# Swapping side chains on a minibinder for an OmpR/PhoB-type domain

The target is an OmpR/PhoB-type domain-containing protein from the Terrabacteria group.

Target sequence: MSNTLCTAPVSLCKKCNSLDVDYFTRTVTNENGNIIHLTAKEFDLLYFLSSHKGQVFTKEQIYEKVWGYDNAPDASNLSSFIRKLRLKIEPHPDNPRYIITVWGVGYKFSGEEKP

Starting minibinder: MSNLPATAAAEAQANKLIREVNKTLDQMQAAVDKNAPASKFLALEAKYYKTMRELGAIVNKYKHYNDRMEPVDDAIFDRYMKIKKKWRRKQAAQ

Structure prediction before any mutation:
């Protein structure tokens, strides 16, 4: 076995209970082991947010980082885009645990939401 | 974020802040259209963000209210971004 650092059951391992975002293959594996295929921009957004867990980014910052300022969709398109991404990655899209809306500001990534 | 509904006082304060945001957006649009100094636009933008933070502090307390208000957030931001894009284009042309 080439990796041996996490021997706990999946439900107890913090790393094993989160999305596995693979930058090089541009794929996402969920907590059930299923590969989730994302569009290029869906992956870019997820990778950006998940690389800065807990940090709230404004909608403007997300537009500039993921699409570039002049190519960004409208805000209603961003919220629809976020909804589509949640449908692919969230166990419960209507009560998300990964991509969290911060109204009036933007979004953040949280691997396991605690108050 | 509570699953309880927003109180009448919270909704009244939020509505006041929405009116303030819309007024600030009107002023930002006018500043861009009239080619006002960049310092004026940036001051208005700071006020926009300050008011949005205050509004978010109310809305984000209540999950039901947060969900219900998402179209309002989208509409405000769409308007802001349209204004901001025009301002940035004018700044780049100078």
């Amino acid at each position: 076995m080439s990796n041996t650092l996490c021997t706990a059951p999946v439900s107890l391992c913090k790393k094993c209970n989160s999305l596995d975002v693979d930058y090089f293959t541009r794929t996402v594996t969920n907590e059930n082991g299923n590969i989730i295929h994302l569009t290029a921009k869906e992956f870019d957004l997820l990778y950006f947010l998940s690389s800065h867990k807990g940090q709230v980014f404004t909608k403007e910052q997300i537009y500039e980082k993921v699409w570039g300022y002049d190519n960004a969709p409208d805000a209603s398109n961003l919220s629809s885009f976020i909804r589509k991404l949640r449908l692919k990655i969230e166990p419960h899209p209507d009560n998300p645990r990964y991509i969290i809306t911060v109204w009036g500001v933007g979004y953040k990534f949280s691997g396991e939401e605690k108050p | 974020m509570s699953n309880l509904p927003a109180t009448a006082a919270a909704e009244a304060q939020a509505n006041k802040l929405i009116r303030e945001v819309n007024k600030t957006l009107d002023q930002m649009q006018a500043a861009v259209d009239k080619n006002a100094p960049a310092s004026k636009f940036l001051a208005l933008e700071a006020k926009y963000y300050k008011t949005m933070r205050e509004l978010g502090a109310i809305v984000n307390k209540y999950k039901h209210y947060n969900d219900r208000m998402e179209p309002v957030d989208d509409a405000i931001f769409d308007r802001y971004m349209k204004i901001k894009k025009k301002w940035r284009r004018k700044q780049a042309a100078q």

Every structure and outcome below is a computed prediction, plausible but untested by experiment.

## L55A

What happens when L55, in the binder's second helix, shrinks to alanine?

Result: Predicted affinity rises. The leucine rests against target W103, which alanine only grazes, but I18 from the binder's first helix now reaches that tryptophan. The smaller side chain may let the ring settle better between the helices. L55A is kept, and this design becomes the incumbent, the best so far and the base for the next swap.

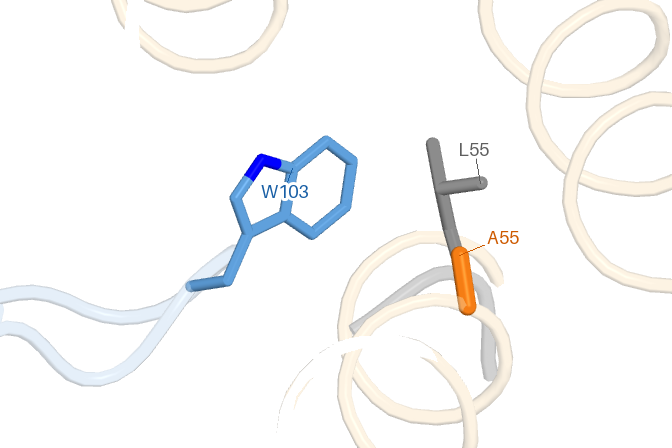
L55A beside target W103, with the old side chain in gray, the new one in orange and the target in blue. Dashes in these pictures mark polar contacts in a single prediction; some don't hold up in repeat predictions, and the text doesn't count them.

## D74Y

How does tyrosine fare in place of D74, in the binder's third helix?

Result: Predicted affinity holds about level, so the incumbent stays. Aspartate forms a salt bridge with target K59 and a hydrogen bond with target S79, whereas tyrosine lies against target S79 and Y107. New polar contacts elsewhere, including a salt bridge from binder E70 to target R86, may help even out the trade.

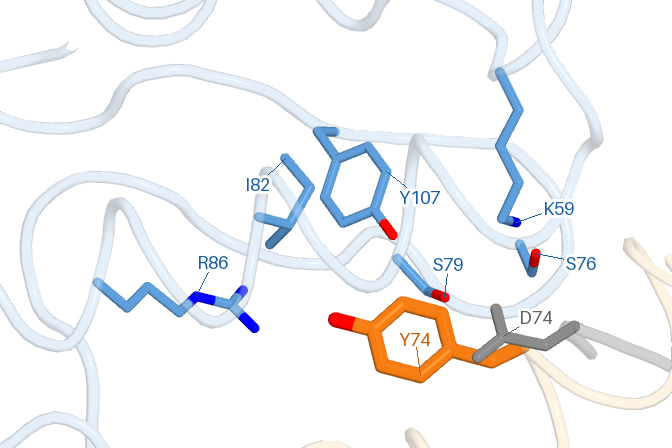
D74Y among target K59, S76, S79, I82, R86 and Y107.

## V59A

What does trimming the binder's second-helix V59 to alanine do?

Result: The swap is predicted to weaken binding greatly, and valine remains. Both residues touch target W103, so the contacts alone do not explain the drop. Valine's branched side chain may fill space beside the ring that a methyl group leaves empty.

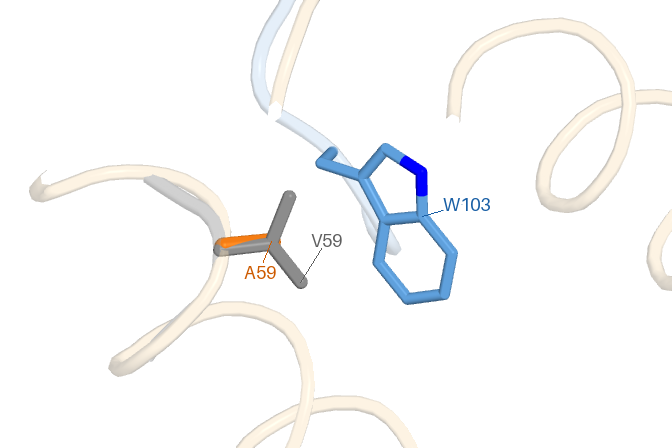
V59A next to target W103.

## V72I

What if V72, in the binder's third helix, grows into isoleucine?

Result: The swap is computed to be roughly neutral and is not adopted. Either branched hydrophobic residue sits against target W103, which suggests that the extra carbon fits but adds little.

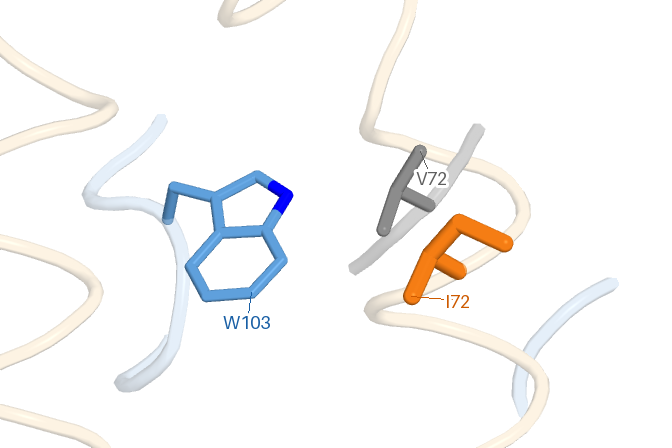
V72I alongside target W103.

## K82A

Does replacing the binder's third-helix K82 with alanine matter?

Result: Predicted binding hardly changes, and lysine stays. Neither residue keeps a lasting contact with the target. Elsewhere, binder E70 pairs with target R86 and binder M81 meets target A75, without any clear net benefit.

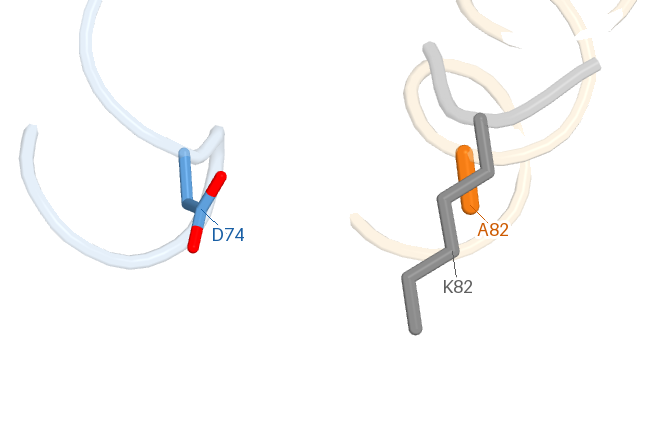
K82A shown with target D74.

## D73N

What happens if D73, in the binder's third helix, becomes an uncharged asparagine?

Result: Predicted affinity is about the same, leaving the incumbent in place. Asparagine gives up the salt bridge to target K59, yet still leans on target W103 and hydrogen-bonds to the backbone of target G104. Shape and hydrogen bonding seem to matter more here than charge.

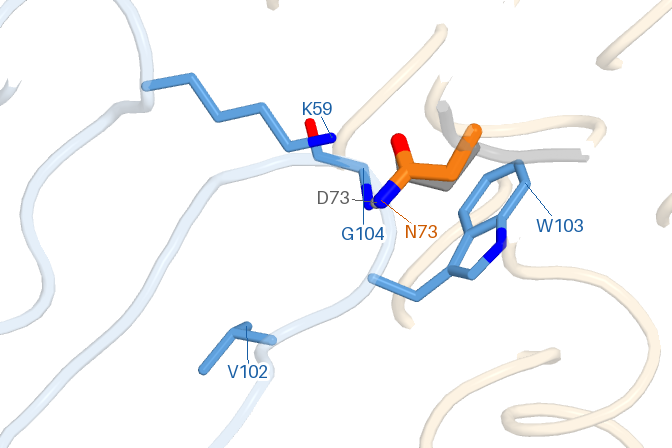
D73N with target K59, V102, W103 and G104.

## G56R

How does a long, charged arginine do at G56, in the binder's second helix?

Result: This design is computed to be unfavorable and is set aside. Glycine only skims target W103, while arginine lies against both W103 and V105. Binder E70 gains contacts too, but binder V72 parts from W103, and binder Y49 loses its hydrogen bond to target E60. The added bulk may disturb how the tryptophan is seated.

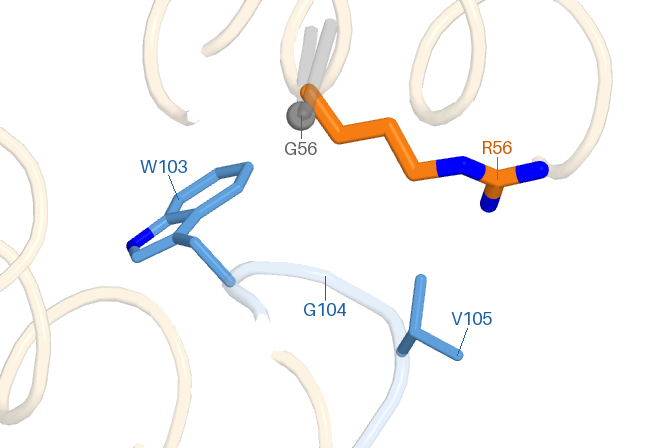
G56R near target W103, G104 and V105.

## R88L

What comes of putting leucine at R88, late in the binder's third helix?

Result: There is little change in predicted affinity, so arginine is retained. Its contact with target Y69 disappears, and leucine finds no stable partner, while binder E70 picks up target R86 and T101. The Y69 contact may be minor, or those gains may offset its loss.

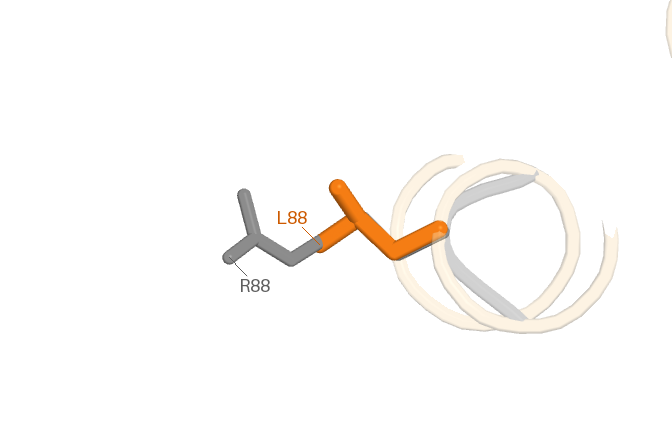
R88L, with the old binder overlaid on the new pose and no target residue near enough to draw.

## F77A

What happens when the binder's third-helix F77 is cut back to alanine?

Result: The swap is predicted to leave binding much as it was, and phenylalanine stays. In the incumbent, F77 touches target K59, and so does its replacement. Binder M81 now meets target Y63 and A75, perhaps making up for the missing ring.

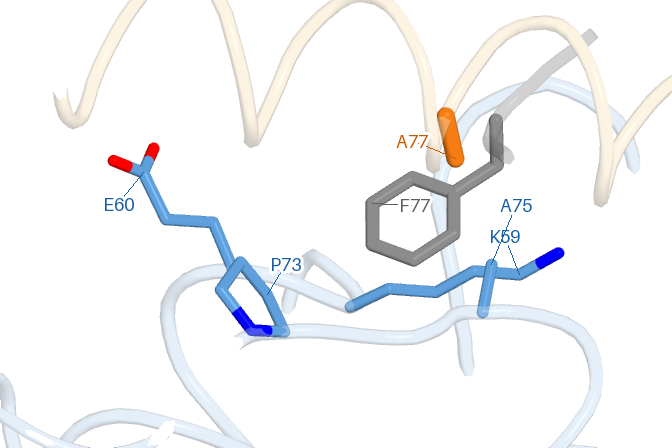
F77A with target K59, E60, P73 and A75.

## G56A

What about alanine in place of the binder's G56?

Result: Predicted affinity barely moves, so glycine remains. The new methyl group rests on target W103, while the hydrogen bond from binder Y49 to target E60 is lost. G56R loses that bond too, so its loss alone is unlikely to explain the arginine's penalty.

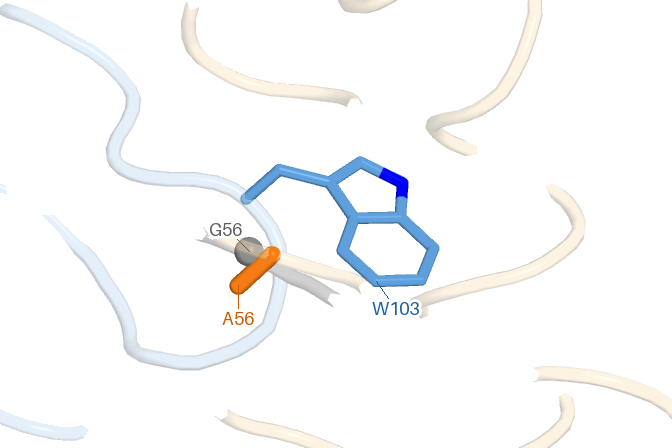
G56A beside target W103.

## K85I

How does isoleucine compare with K85 in the binder's third helix?

Result: The swap is predicted to improve binding. Lysine scarcely reaches A72 in a target loop, whereas isoleucine nestles against it, a natural pairing of nonpolar side chains. Binder E70 also engages target R86 and T101, and binder D74 trades its hydrogen bond to target S79 for simple packing. Similar shifts accompany the neutral R88L, so the A72 contact is the likelier cause. K85I joins L55A in the incumbent.

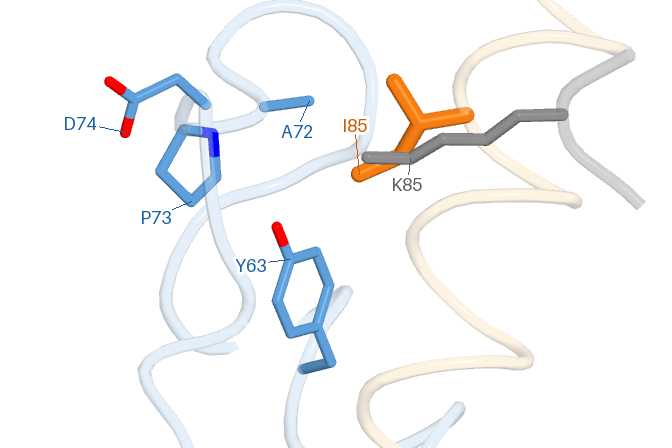
K85I with target Y63, A72, P73 and D74.

## E70K

What does reversing the charge of the binder's third-helix E70, with lysine, do?

Result: Predicted affinity falls, and glutamate stays. In the incumbent it forms a salt bridge with target R86 and both touches and hydrogen-bonds to target T101. Lysine loses these contacts and puts a positive charge near R86, so lost attraction and new repulsion probably both contribute.

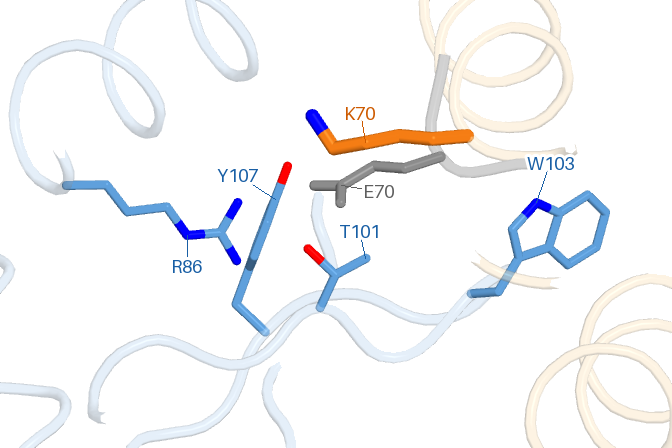
E70K among target R86, T101, W103 and Y107.

## K84R

Does arginine behave differently from lysine at K84, in the binder's third helix?

Result: The design is computed to be on a par with the incumbent, which stands. Lysine makes a salt bridge with target E60, but arginine only brushes that residue. Binder Y80 loses its hydrogen bond to E60, and binder M81 leaves target Y69. However, binder E45 no longer sits close to the like-charged E60, which may compensate.

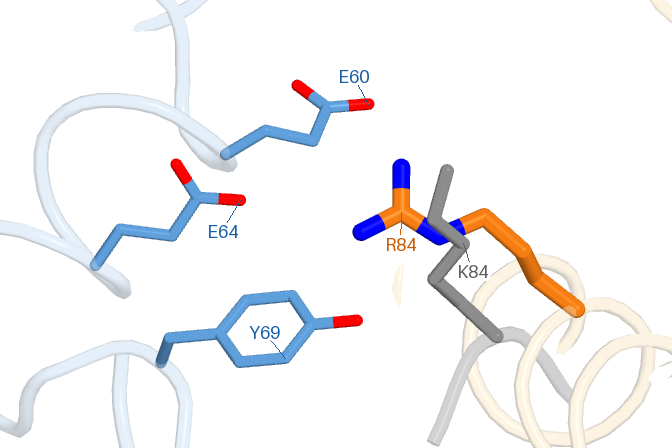
K84R with target E60, E64 and Y69.

## N66S

What if N66, early in the binder's third helix, is shortened to serine?

Result: The swap is predicted to strengthen binding. Asparagine makes only glancing contact with target T101 and W103, and serine just grazes W103, so the contacts offer no clear explanation. A small residue may simply fit this edge of the interface more easily. The incumbent now carries L55A/N66S/K85I.

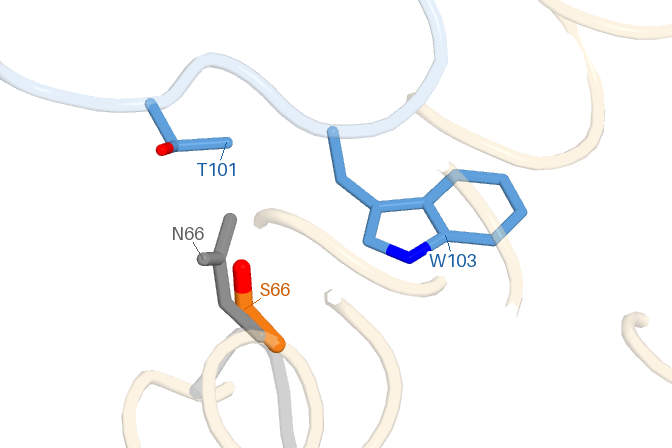
N66S near target T101 and W103.

## D74L

How does leucine fare in place of the binder's D74?

Result: It is predicted to impair binding, so aspartate is kept. Leucine still touches target S79 but cannot form the salt bridge to target K59. Tyrosine also lacks that bridge yet is tolerated in an earlier incumbent, possibly because it gains contacts, such as target Y107, that leucine does not.

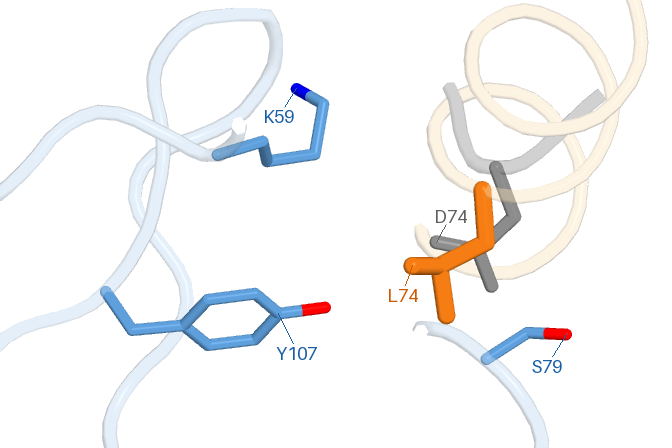
D74L with target K59, S79 and Y107.

## D73F

What happens with an aromatic phenylalanine at the binder's D73?

Result: Predicted affinity falls sharply, and the swap is dropped. Phenylalanine touches target W103 but loses the salt bridge to target K59 and the hydrogen bond to the backbone of target G104. Binder I18, M52 and A55 all lose hold of W103, while binder S66 and E70 come into contact with it. Since asparagine is tolerated here, the likely culprits are the missing backbone bond and a bulky ring that rearranges the pocket.

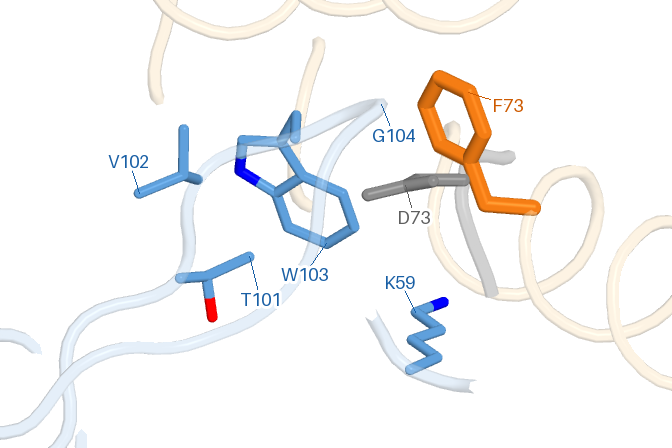
D73F among target K59, T101, V102, W103 and G104.

## S66Q

What does lengthening the binder's S66 to glutamine do?

Result: The swap is computed to be unfavorable, so serine stays. Glutamine makes fuller contact with target W103 and hydrogen-bonds to the backbone of target T101. Meanwhile, binder E70 loses its bonds to target R86 and T101, and binder K63 loses its hydrogen bond to target N95. The longer side chain seems to win contacts at its neighbors' expense.

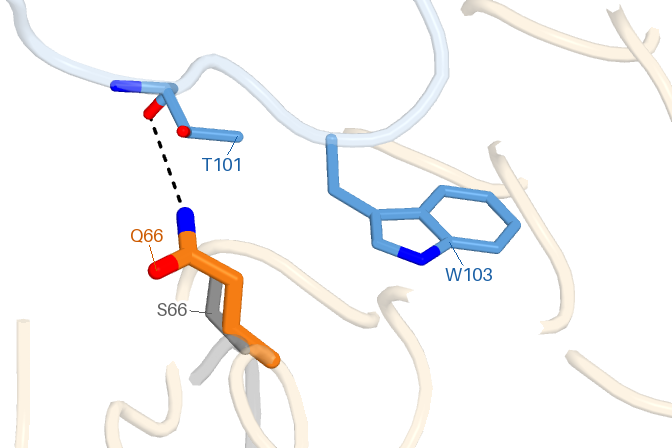
S66Q beside target T101 and W103.

## F77Y

What if the binder's F77 gains a hydroxyl group and becomes tyrosine?

Result: Predicted affinity falls, and phenylalanine remains. In this incumbent, F77 lies against target K59, E60, Y63 and L78, of which tyrosine keeps only K59. Binder Y80 and K84 also lose their bonds to target E60. Alanine is tolerated in an earlier incumbent, so the trouble may lie more in accommodating the hydroxyl than in the lost packing.

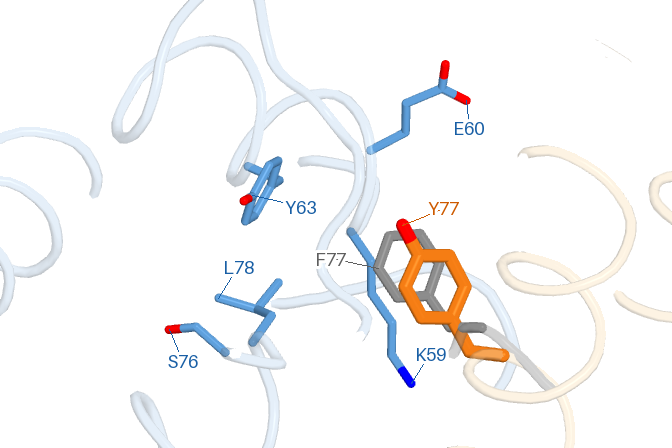
F77Y with target K59, E60, Y63, S76 and L78.

## E45P

How does proline do at E45, in the binder's second helix?

Result: Predicted binding is essentially unchanged, and the incumbent stands. The swap removes a negative charge near target E60, which binder M81 now touches, while proline itself has no persistent target contact. Any relief from repulsion may be small, or offset by proline's tendency to strain a helix.

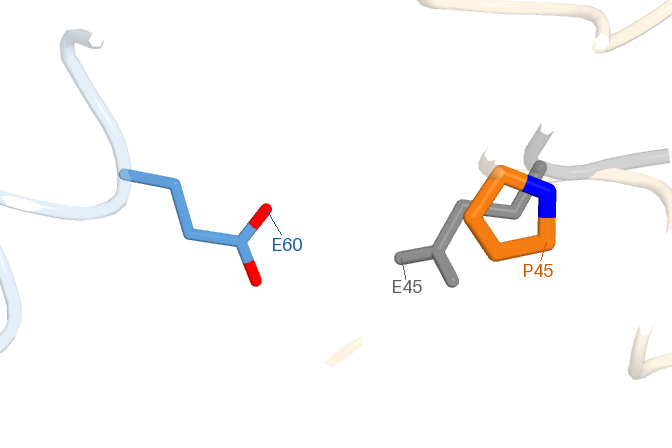
E45P shown with target E60.

## L55A/N66S/K85I

The best design overall carries L55A/N66S/K85I, and its predicted affinity is far above that of the start. Its interface is modelled with confidence.

Final sequence: MSNLPATAAAEAQANKLIREVNKTLDQMQAAVDKNAPASKFLALEAKYYKTMREAGAIVNKYKHYSDRMEPVDDAIFDRYMKIKIKWRRKQAAQ

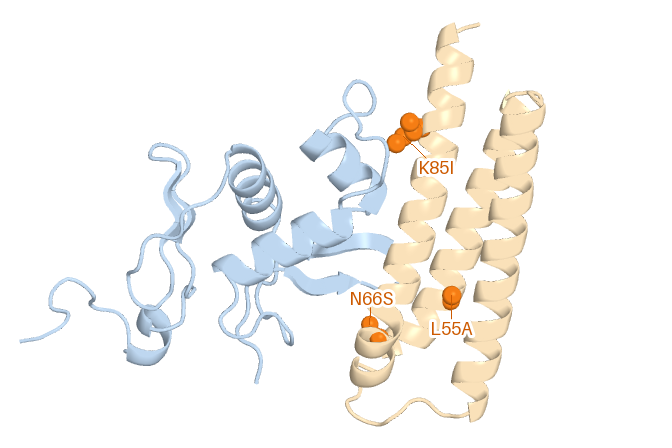
The whole final complex, with the target in pale blue, the binder in pale orange and the side chains changed by L55A/N66S/K85I as orange spheres.

## What this target wants from a binder

The predictions favor a snug, mostly hydrophobic pocket around target W103, lined by binder I18, M52, A55, V59, M69 and V72, with binder N60 hydrogen-bonding to the tryptophan's backbone. Size preferences are local: alanine beats leucine at binder position 55, valine far outperforms alanine at 59, and either valine or isoleucine serves at 72. Nearby, small residues suit the binder, with glycine or alanine at 56 and serine at 66.

Around that pocket, the favored binder residues are polar. Position 73 takes aspartate or asparagine, both able to bond to the backbone of target G104. Glutamate at 70 complements target R86, and aspartate at 74 complements target K59, although tyrosine is tolerated there. Farther along the helix, the predictions favor a nonpolar isoleucine at 85 against target A72. Binder Y49, Y80 and K84 bond to target E60, though some designs lose one or another of these bonds at little predicted cost.

On the binder, the predictions argue against phenylalanine at 73 and alanine at 59 above all, followed by arginine at 56, glutamine at 66, lysine at 70, leucine at 74 and tyrosine at 77. They favor side chains that fit their own spot while leaving the W103 pocket and its polar rim intact.